# Designing a minibinder against an OST-HTH/LOTUS domain

A lysine projects from a helix of the target, meeting the starting binder through both hydrogen bonds and a salt bridge. The target is an OST-HTH/LOTUS domain-containing protein from Micrococcales, and the sequence shown may be one domain of it.

Target: MDEPSGAVVFSDEAVEDPQEIASRLLQRALQLGDRGNGDWLHSSAVKTHTRRMDPSVSEKALGFKSFSDFLEANSIIAQLEETGHEHLVRSAD

Starting 63-residue minibinder: SRAEYERLREIAFPLFNEKFYDGDEPPTDESYEKIFNKLLANTSDPALARRVFEEVKRKIMAL

Every structure and binding effect described here is computed, not measured. Each design mutates the baseline, the best binder so far. Mutated residues are always the binder's, and the residues they touch are the target's.

## Helices 1 and 3 against the target's histidines

The first design changes proline 14 to threonine, proline 26 to glutamate and isoleucine 60 to valine. Pro14 rests on His85, Ile60 on His42, and Pro26 has no steady partner. The set is predicted to be tolerated but is not kept. Val60 adds a backbone hydrogen bond with Ala45, perhaps offset by looser contact with His85.

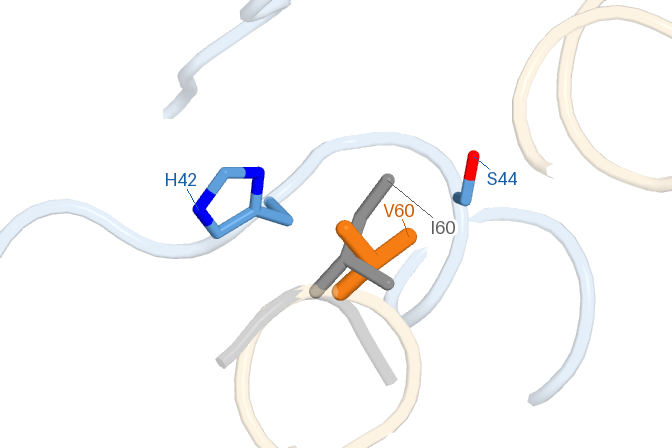
Isoleucine 60 to valine near target His42 and Ser44, with the old side chain gray, the new one orange and target residues blue. Throughout, dashed lines are the polar contacts of just the one model drawn; the description keeps to bonds found in a majority of the models.

Next come phenylalanine 13 to serine, phenylalanine 20 to leucine, lysine 59 to threonine and isoleucine 60 to threonine. Phe13 touches His85, Phe20 touches Thr48, and the others meet His42. The predicted loss is large. No reliable complex emerges, probably because smaller side chains bury less surface.

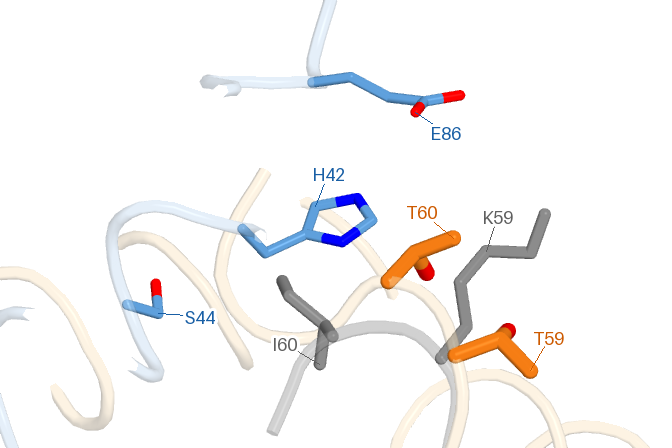
Lysine 59 and isoleucine 60 to threonine, overlaid on the baseline pose near target His42, Ser44 and Glu86.

Phenylalanine 13 to asparagine and proline 14 to serine, both against His85, accompany tyrosine 21 to asparagine. Tyr21 fills a pocket of Ser43, Phe67 and His87 and hydrogen-bonds to Glu82. This is predicted to weaken binding greatly. Placement becomes uncertain, suggesting that small polar groups cover these rings poorly.

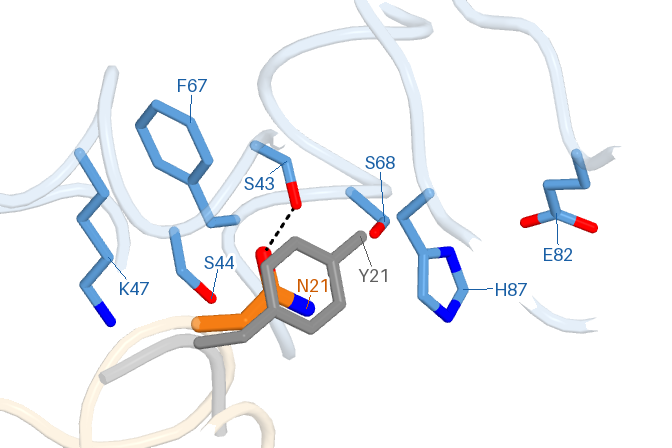
Tyrosine 21 to asparagine among target Ser43, Phe67, Glu82 and His87.

Another design makes proline 14 to threonine beside His85, tyrosine 21 to leucine in that pocket, and lysine 19 to alanine outside the interface. It is predicted to boost binding and becomes the baseline. Thr14 hydrogen-bonds to His85, while Leu21 gives up Glu82 but adds Ser44. Compact, nonpolar leucine may fit the pocket better, though no mutation is isolated.

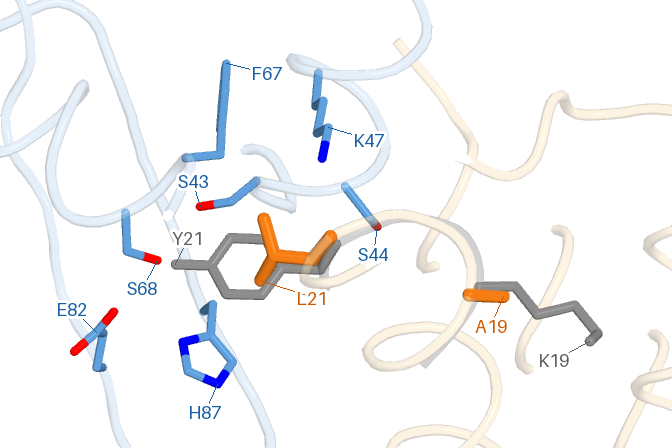
Tyrosine 21 to leucine and lysine 19 to alanine, with target Ser44, Phe67 and His87.

## The binder's tail and the Phe67 pocket

Asparagine 42 to glutamine joins isoleucine 60 to valine and leucine 63 to proline. Asn42 has no steady partner, Ile60 touches His42 and Ser44, and Leu63 covers Gly33, Leu41, Ala45, Val46 and His49. The result is computed to be unfavorable. Pro63 only grazes that largely nonpolar patch, which may outweigh a new salt bridge from binder Arg9 to Glu86.

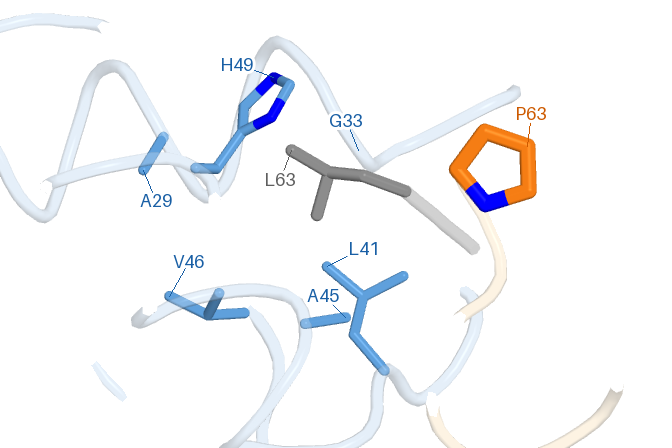
Leucine 63 to proline beside target Gly33, Leu41, Val46 and His49.

Threonine 14 to alanine, leucine 21 to tyrosine and alanine 62 to proline alter the His85 hydrogen bond, the pocket and a glancing Ala45 contact. A large predicted loss follows. Tyr21 regains Glu82, but Ala14 and binder Glu10 leave His85, a possible cause.

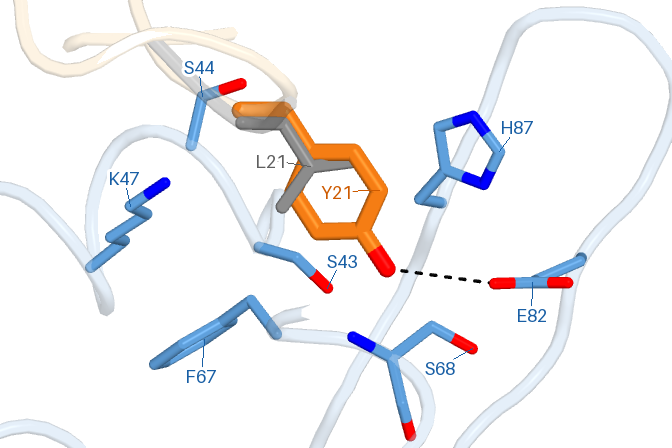
Leucine 21 to tyrosine among target Phe67, Ser68, Glu82 and His87.

The next mutations are arginine 9 to lysine, glutamate 10 to isoleucine, leucine 21 to methionine and glycine 23 to leucine. The originals respectively graze Glu86, touch His85, fill the pocket and bond to Lys47. The combination is predicted to be very damaging, with no dependable pose. Losing glycine may distort the loop that receives target Lys47.

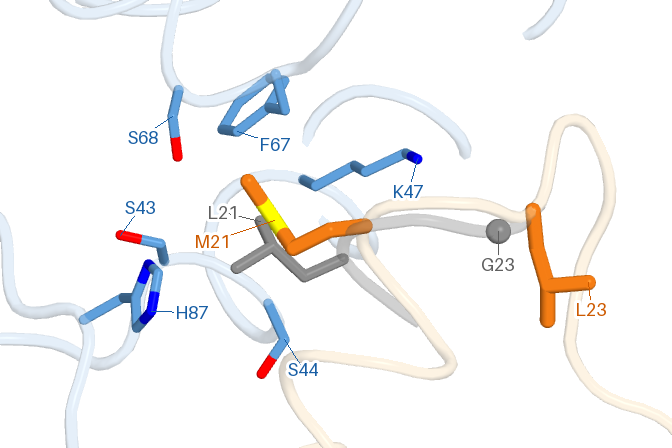
Leucine 21 to methionine and glycine 23 to leucine near target Lys47 and Phe67.

Aspartate 24 to leucine replaces the salt-bridge partner of Lys47 and Arg51, while leucine 63 to aspartate acts at the nonpolar patch. The pair is predicted to diminish binding sharply. The binder finds no clear position, plausibly because each new side chain mismatches the polarity of its surroundings.

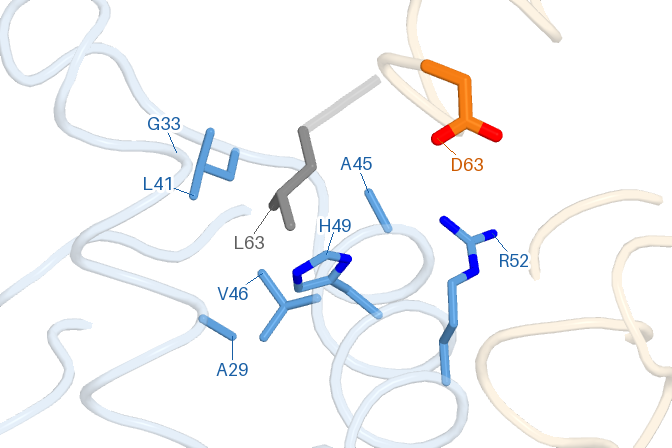
Leucine 63 to aspartate, overlaid on the baseline pose near target Leu41, Ala45 and Val46.

Isoleucine 60 to valine, at His42 and Ser44, now returns with only leucine 63 to proline, at the patch. The outcome is a predicted loss. Val60 makes backbone bonds to Ser44 and Ala45, but Pro63 leaves the patch, apparently without enough compensation.

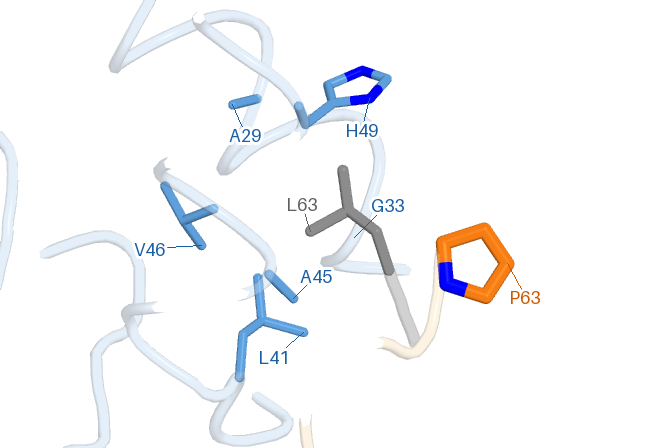
Leucine 63 to proline near target Ala45, Val46 and His49.

Phenylalanine 20 to leucine and proline 27 to isoleucine, both near Thr48, accompany leucine 21 to tyrosine in the pocket and leucine 63 to phenylalanine at the patch. This is computed to be highly unfavorable. Without a trustworthy pose, contacts cannot explain why.

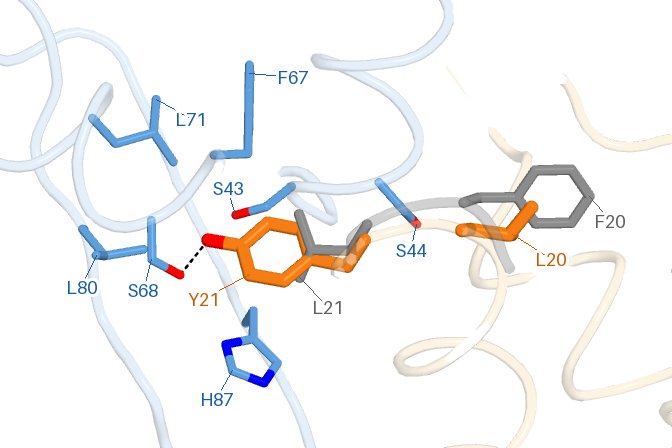
Leucine 21 to tyrosine and phenylalanine 20 to leucine, with target Ser43, Phe67 and His87.

## Around target His42

Phenylalanine 13 to glycine and leucine 63 to lysine change residues lying on His42 and the patch, respectively. The predicted loss is large, and no convincing complex forms. Glycine offers no side chain for packing and may also loosen helix 1.

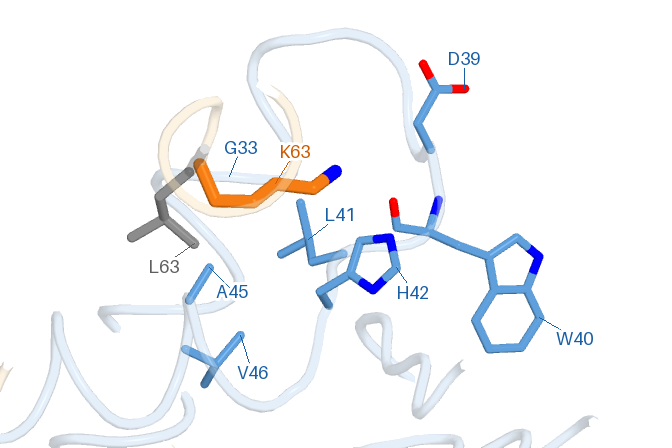
Leucine 63 to lysine, overlaid on the baseline pose near target Leu41, Ala45 and Val46.

Phenylalanine 13 to serine and isoleucine 60 to asparagine, both on His42, come with aspartate 24 to glutamate, at Lys47 and Arg51. Together they are predicted to weaken binding severely. The pose is unresolved, perhaps because target His42 loses its nonpolar neighbors.

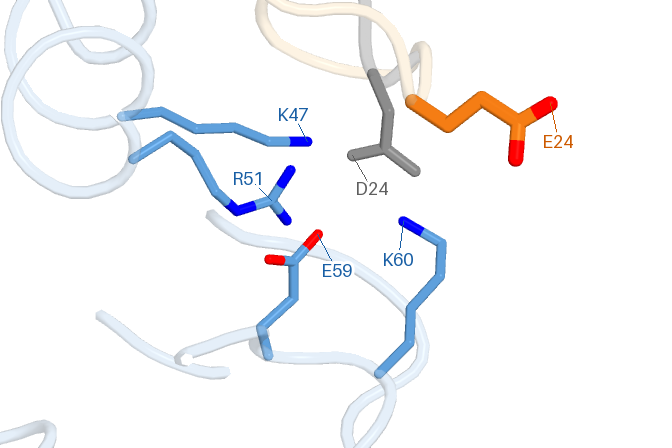
Aspartate 24 to glutamate, overlaid on the baseline pose near target Lys47, Arg51 and Glu59.

Phenylalanine 13 to tyrosine, lysine 59 to tyrosine and isoleucine 60 to glutamine all concern His42, which Lys59 only brushes. They are predicted to be damaging. Tyr59 gains a hydrogen bond to Glu86, but Tyr13 shifts to His85 and binder Glu10 loses that contact, possibly a poor trade.

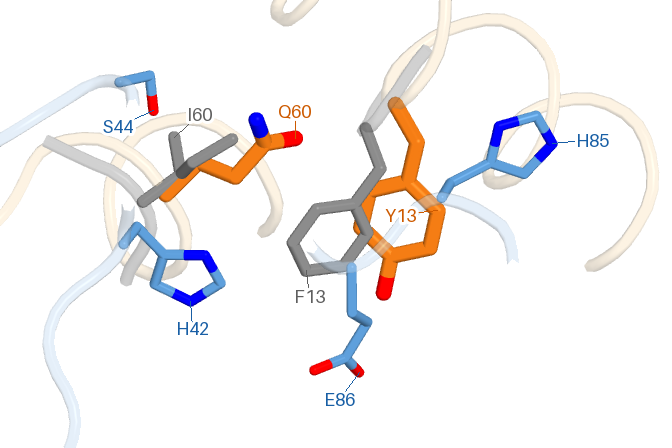
Isoleucine 60 to glutamine and phenylalanine 13 to tyrosine near target His42, His85 and Glu86.

Valine 52 to threonine, with no steady contact, is paired with isoleucine 60 to valine, on His42 and Ser44. The pair is predicted to strengthen binding and enters the baseline. The backbone of Val60 bonds to Ser44 and Ala45, and that of binder Lys59 to His42. Valine may let helix 3 sit closer, but earlier designs containing it show no predicted gain, so context or Thr52 also matters.

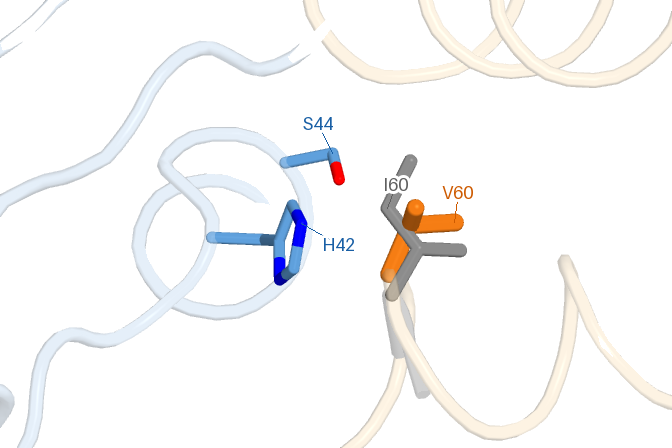
Isoleucine 60 to valine beside target His42 and Ser44.

## Helix 1 and the binder's loops

Glutamate 10 to lysine, on His85, joins lysine 34 to arginine, off the interface, and leucine 63 to proline, on Ala45, Val46 and His49. The design is predicted to diminish binding greatly. Lys10 keeps His85 and Pro63 makes a backbone bond to His49, but binder Phe20 and Met61 both leave Thr48. Lost packing is a likely cost.

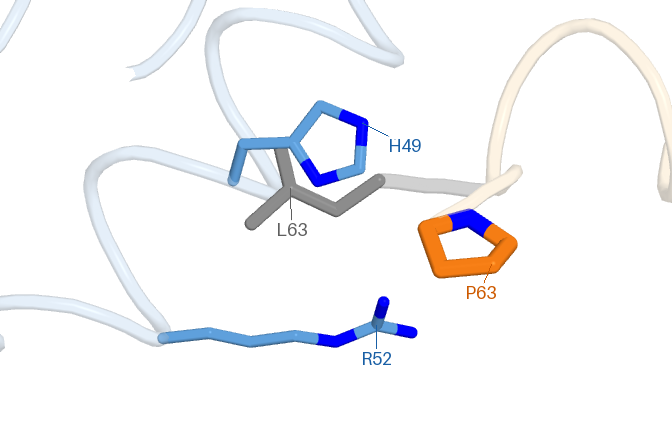
Leucine 63 to proline near target His49 and Arg52, with the old binder overlaid on the new pose.

Next are glutamate 10 to proline, phenylalanine 13 to leucine, methionine 61 to leucine and leucine 63 to arginine. The first two originals touch His85, Met61 touches Thr48, and Leu63 covers the patch. The set is computed to be very unfavorable, leaving placement uncertain. Proline may disrupt helix 1.

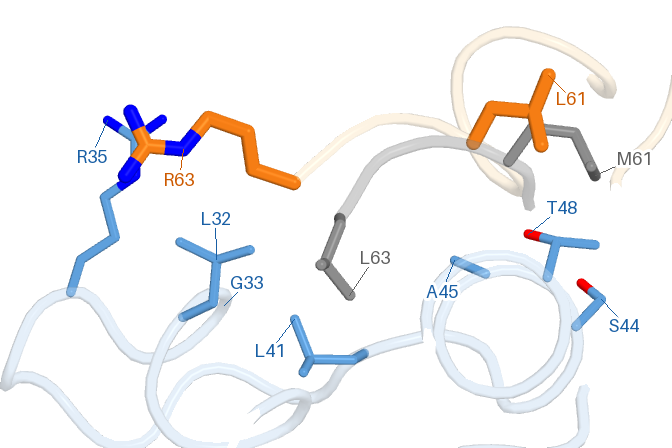
Leucine 63 to arginine and methionine 61 to leucine, overlaid on the baseline pose near target Arg35, Ala45 and Thr48.

Another design combines asparagine 17 to leucine, phenylalanine 20 to valine, leucine 21 to phenylalanine and lysine 59 to arginine. The originals respectively bond to the His85 backbone, touch Thr48, fill the pocket and pair with Glu86. A large predicted loss results, with no reliable pose. Leu17 cannot make asparagine's hydrogen bond, which may contribute.

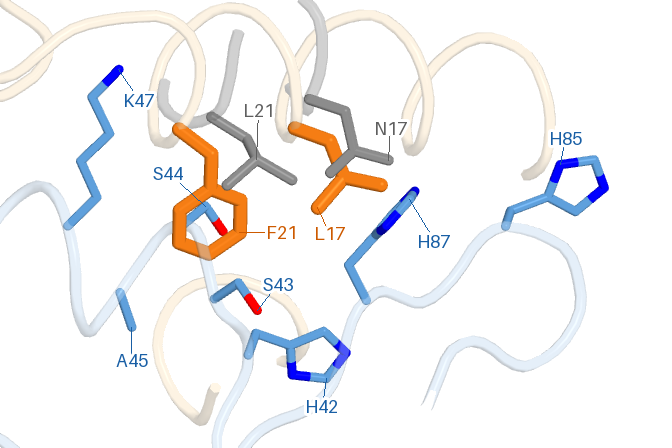
Leucine 21 to phenylalanine and asparagine 17 to leucine, overlaid on the baseline pose near target Ser43, His85 and His87.

Proline 26 to glutamate accompanies methionine 61 to phenylalanine, alanine 62 to proline and leucine 63 to proline. Pro26 has no steady partner, Met61 touches Thr48, Ala62 grazes Ala45, and Leu63 covers the patch. The set is predicted to be advantageous, and all four carry forward. Glu26 forms a salt bridge with Arg52, and Phe61 lies across Ala45 and Thr48. Neither new proline holds the target, so these gains may compensate for leaving the patch.

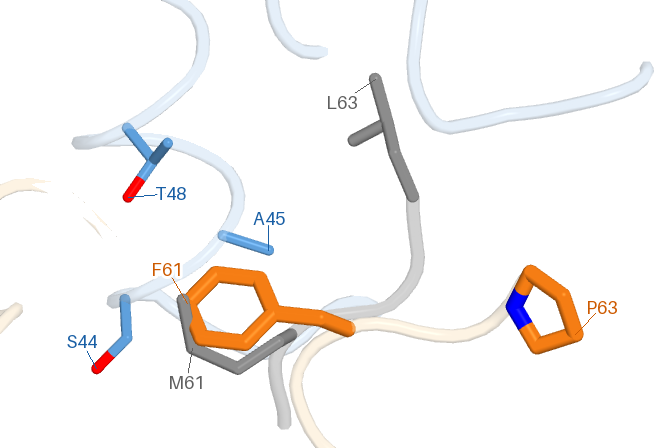
Leucine 63 to proline and methionine 61 to phenylalanine near target Ala45 and Thr48, with the old binder overlaid on the new pose.

Threonine 14 to alanine, leucine 21 to tyrosine and arginine 58 to alanine change a light His85 contact, the pocket residue and an unengaged position. This is predicted to be strongly damaging. Ala14 rests on His85 and Tyr21 adds Ser68, so the contacts offer no clear explanation.

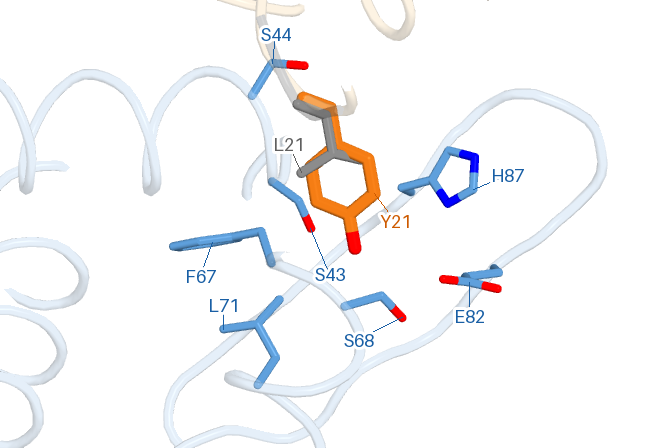
Leucine 21 to tyrosine among target Ser43, Phe67, Ser68 and His87.

## The whole interface

The best design carries Thr14, Ala19, Leu21, Glu26, Thr52, Val60, Phe61, Pro62 and Pro63, for a large predicted gain over the start.

Final design: SRAEYERLREIAFTLFNEAFLDGDEEPTDESYEKIFNKLLANTSDPALARRTFEEVKRKVFPP

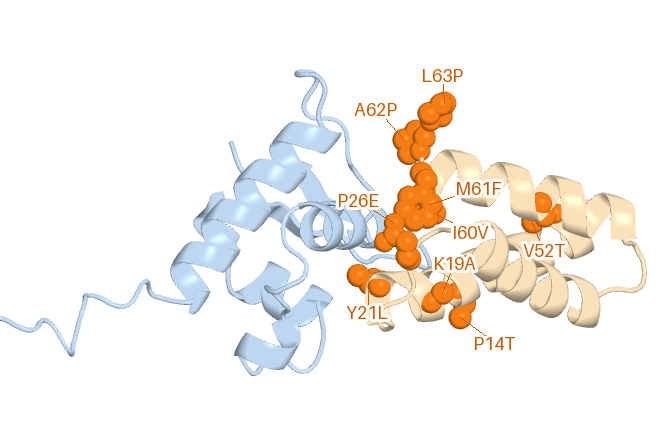
The final complex, with the target pale blue, the binder pale orange and side chains that differ from the start as orange spheres.

The predictions favor leucine at binder position 21 in the Phe67 pocket, together with threonine at 14. They also favor an aromatic Phe13 against His42, His85 and Glu86, and a polar Asn17 bonding to the His85 backbone. In the binder's loop, Gly23 and acidic Asp24 receive Lys47, while Glu26 pairs with Arg52. Near the tail, a compact Val60 suits His42, and an aromatic Phe61 covers Ala45 and Thr48.

Because mutations come in groups, these preferences remain inferences. The predictions argue against small or polar residues at binder position 13, polar residues at 60, replacing Leu21, Gly23 or Asp24, and giving up Leu63 without enough new contact elsewhere.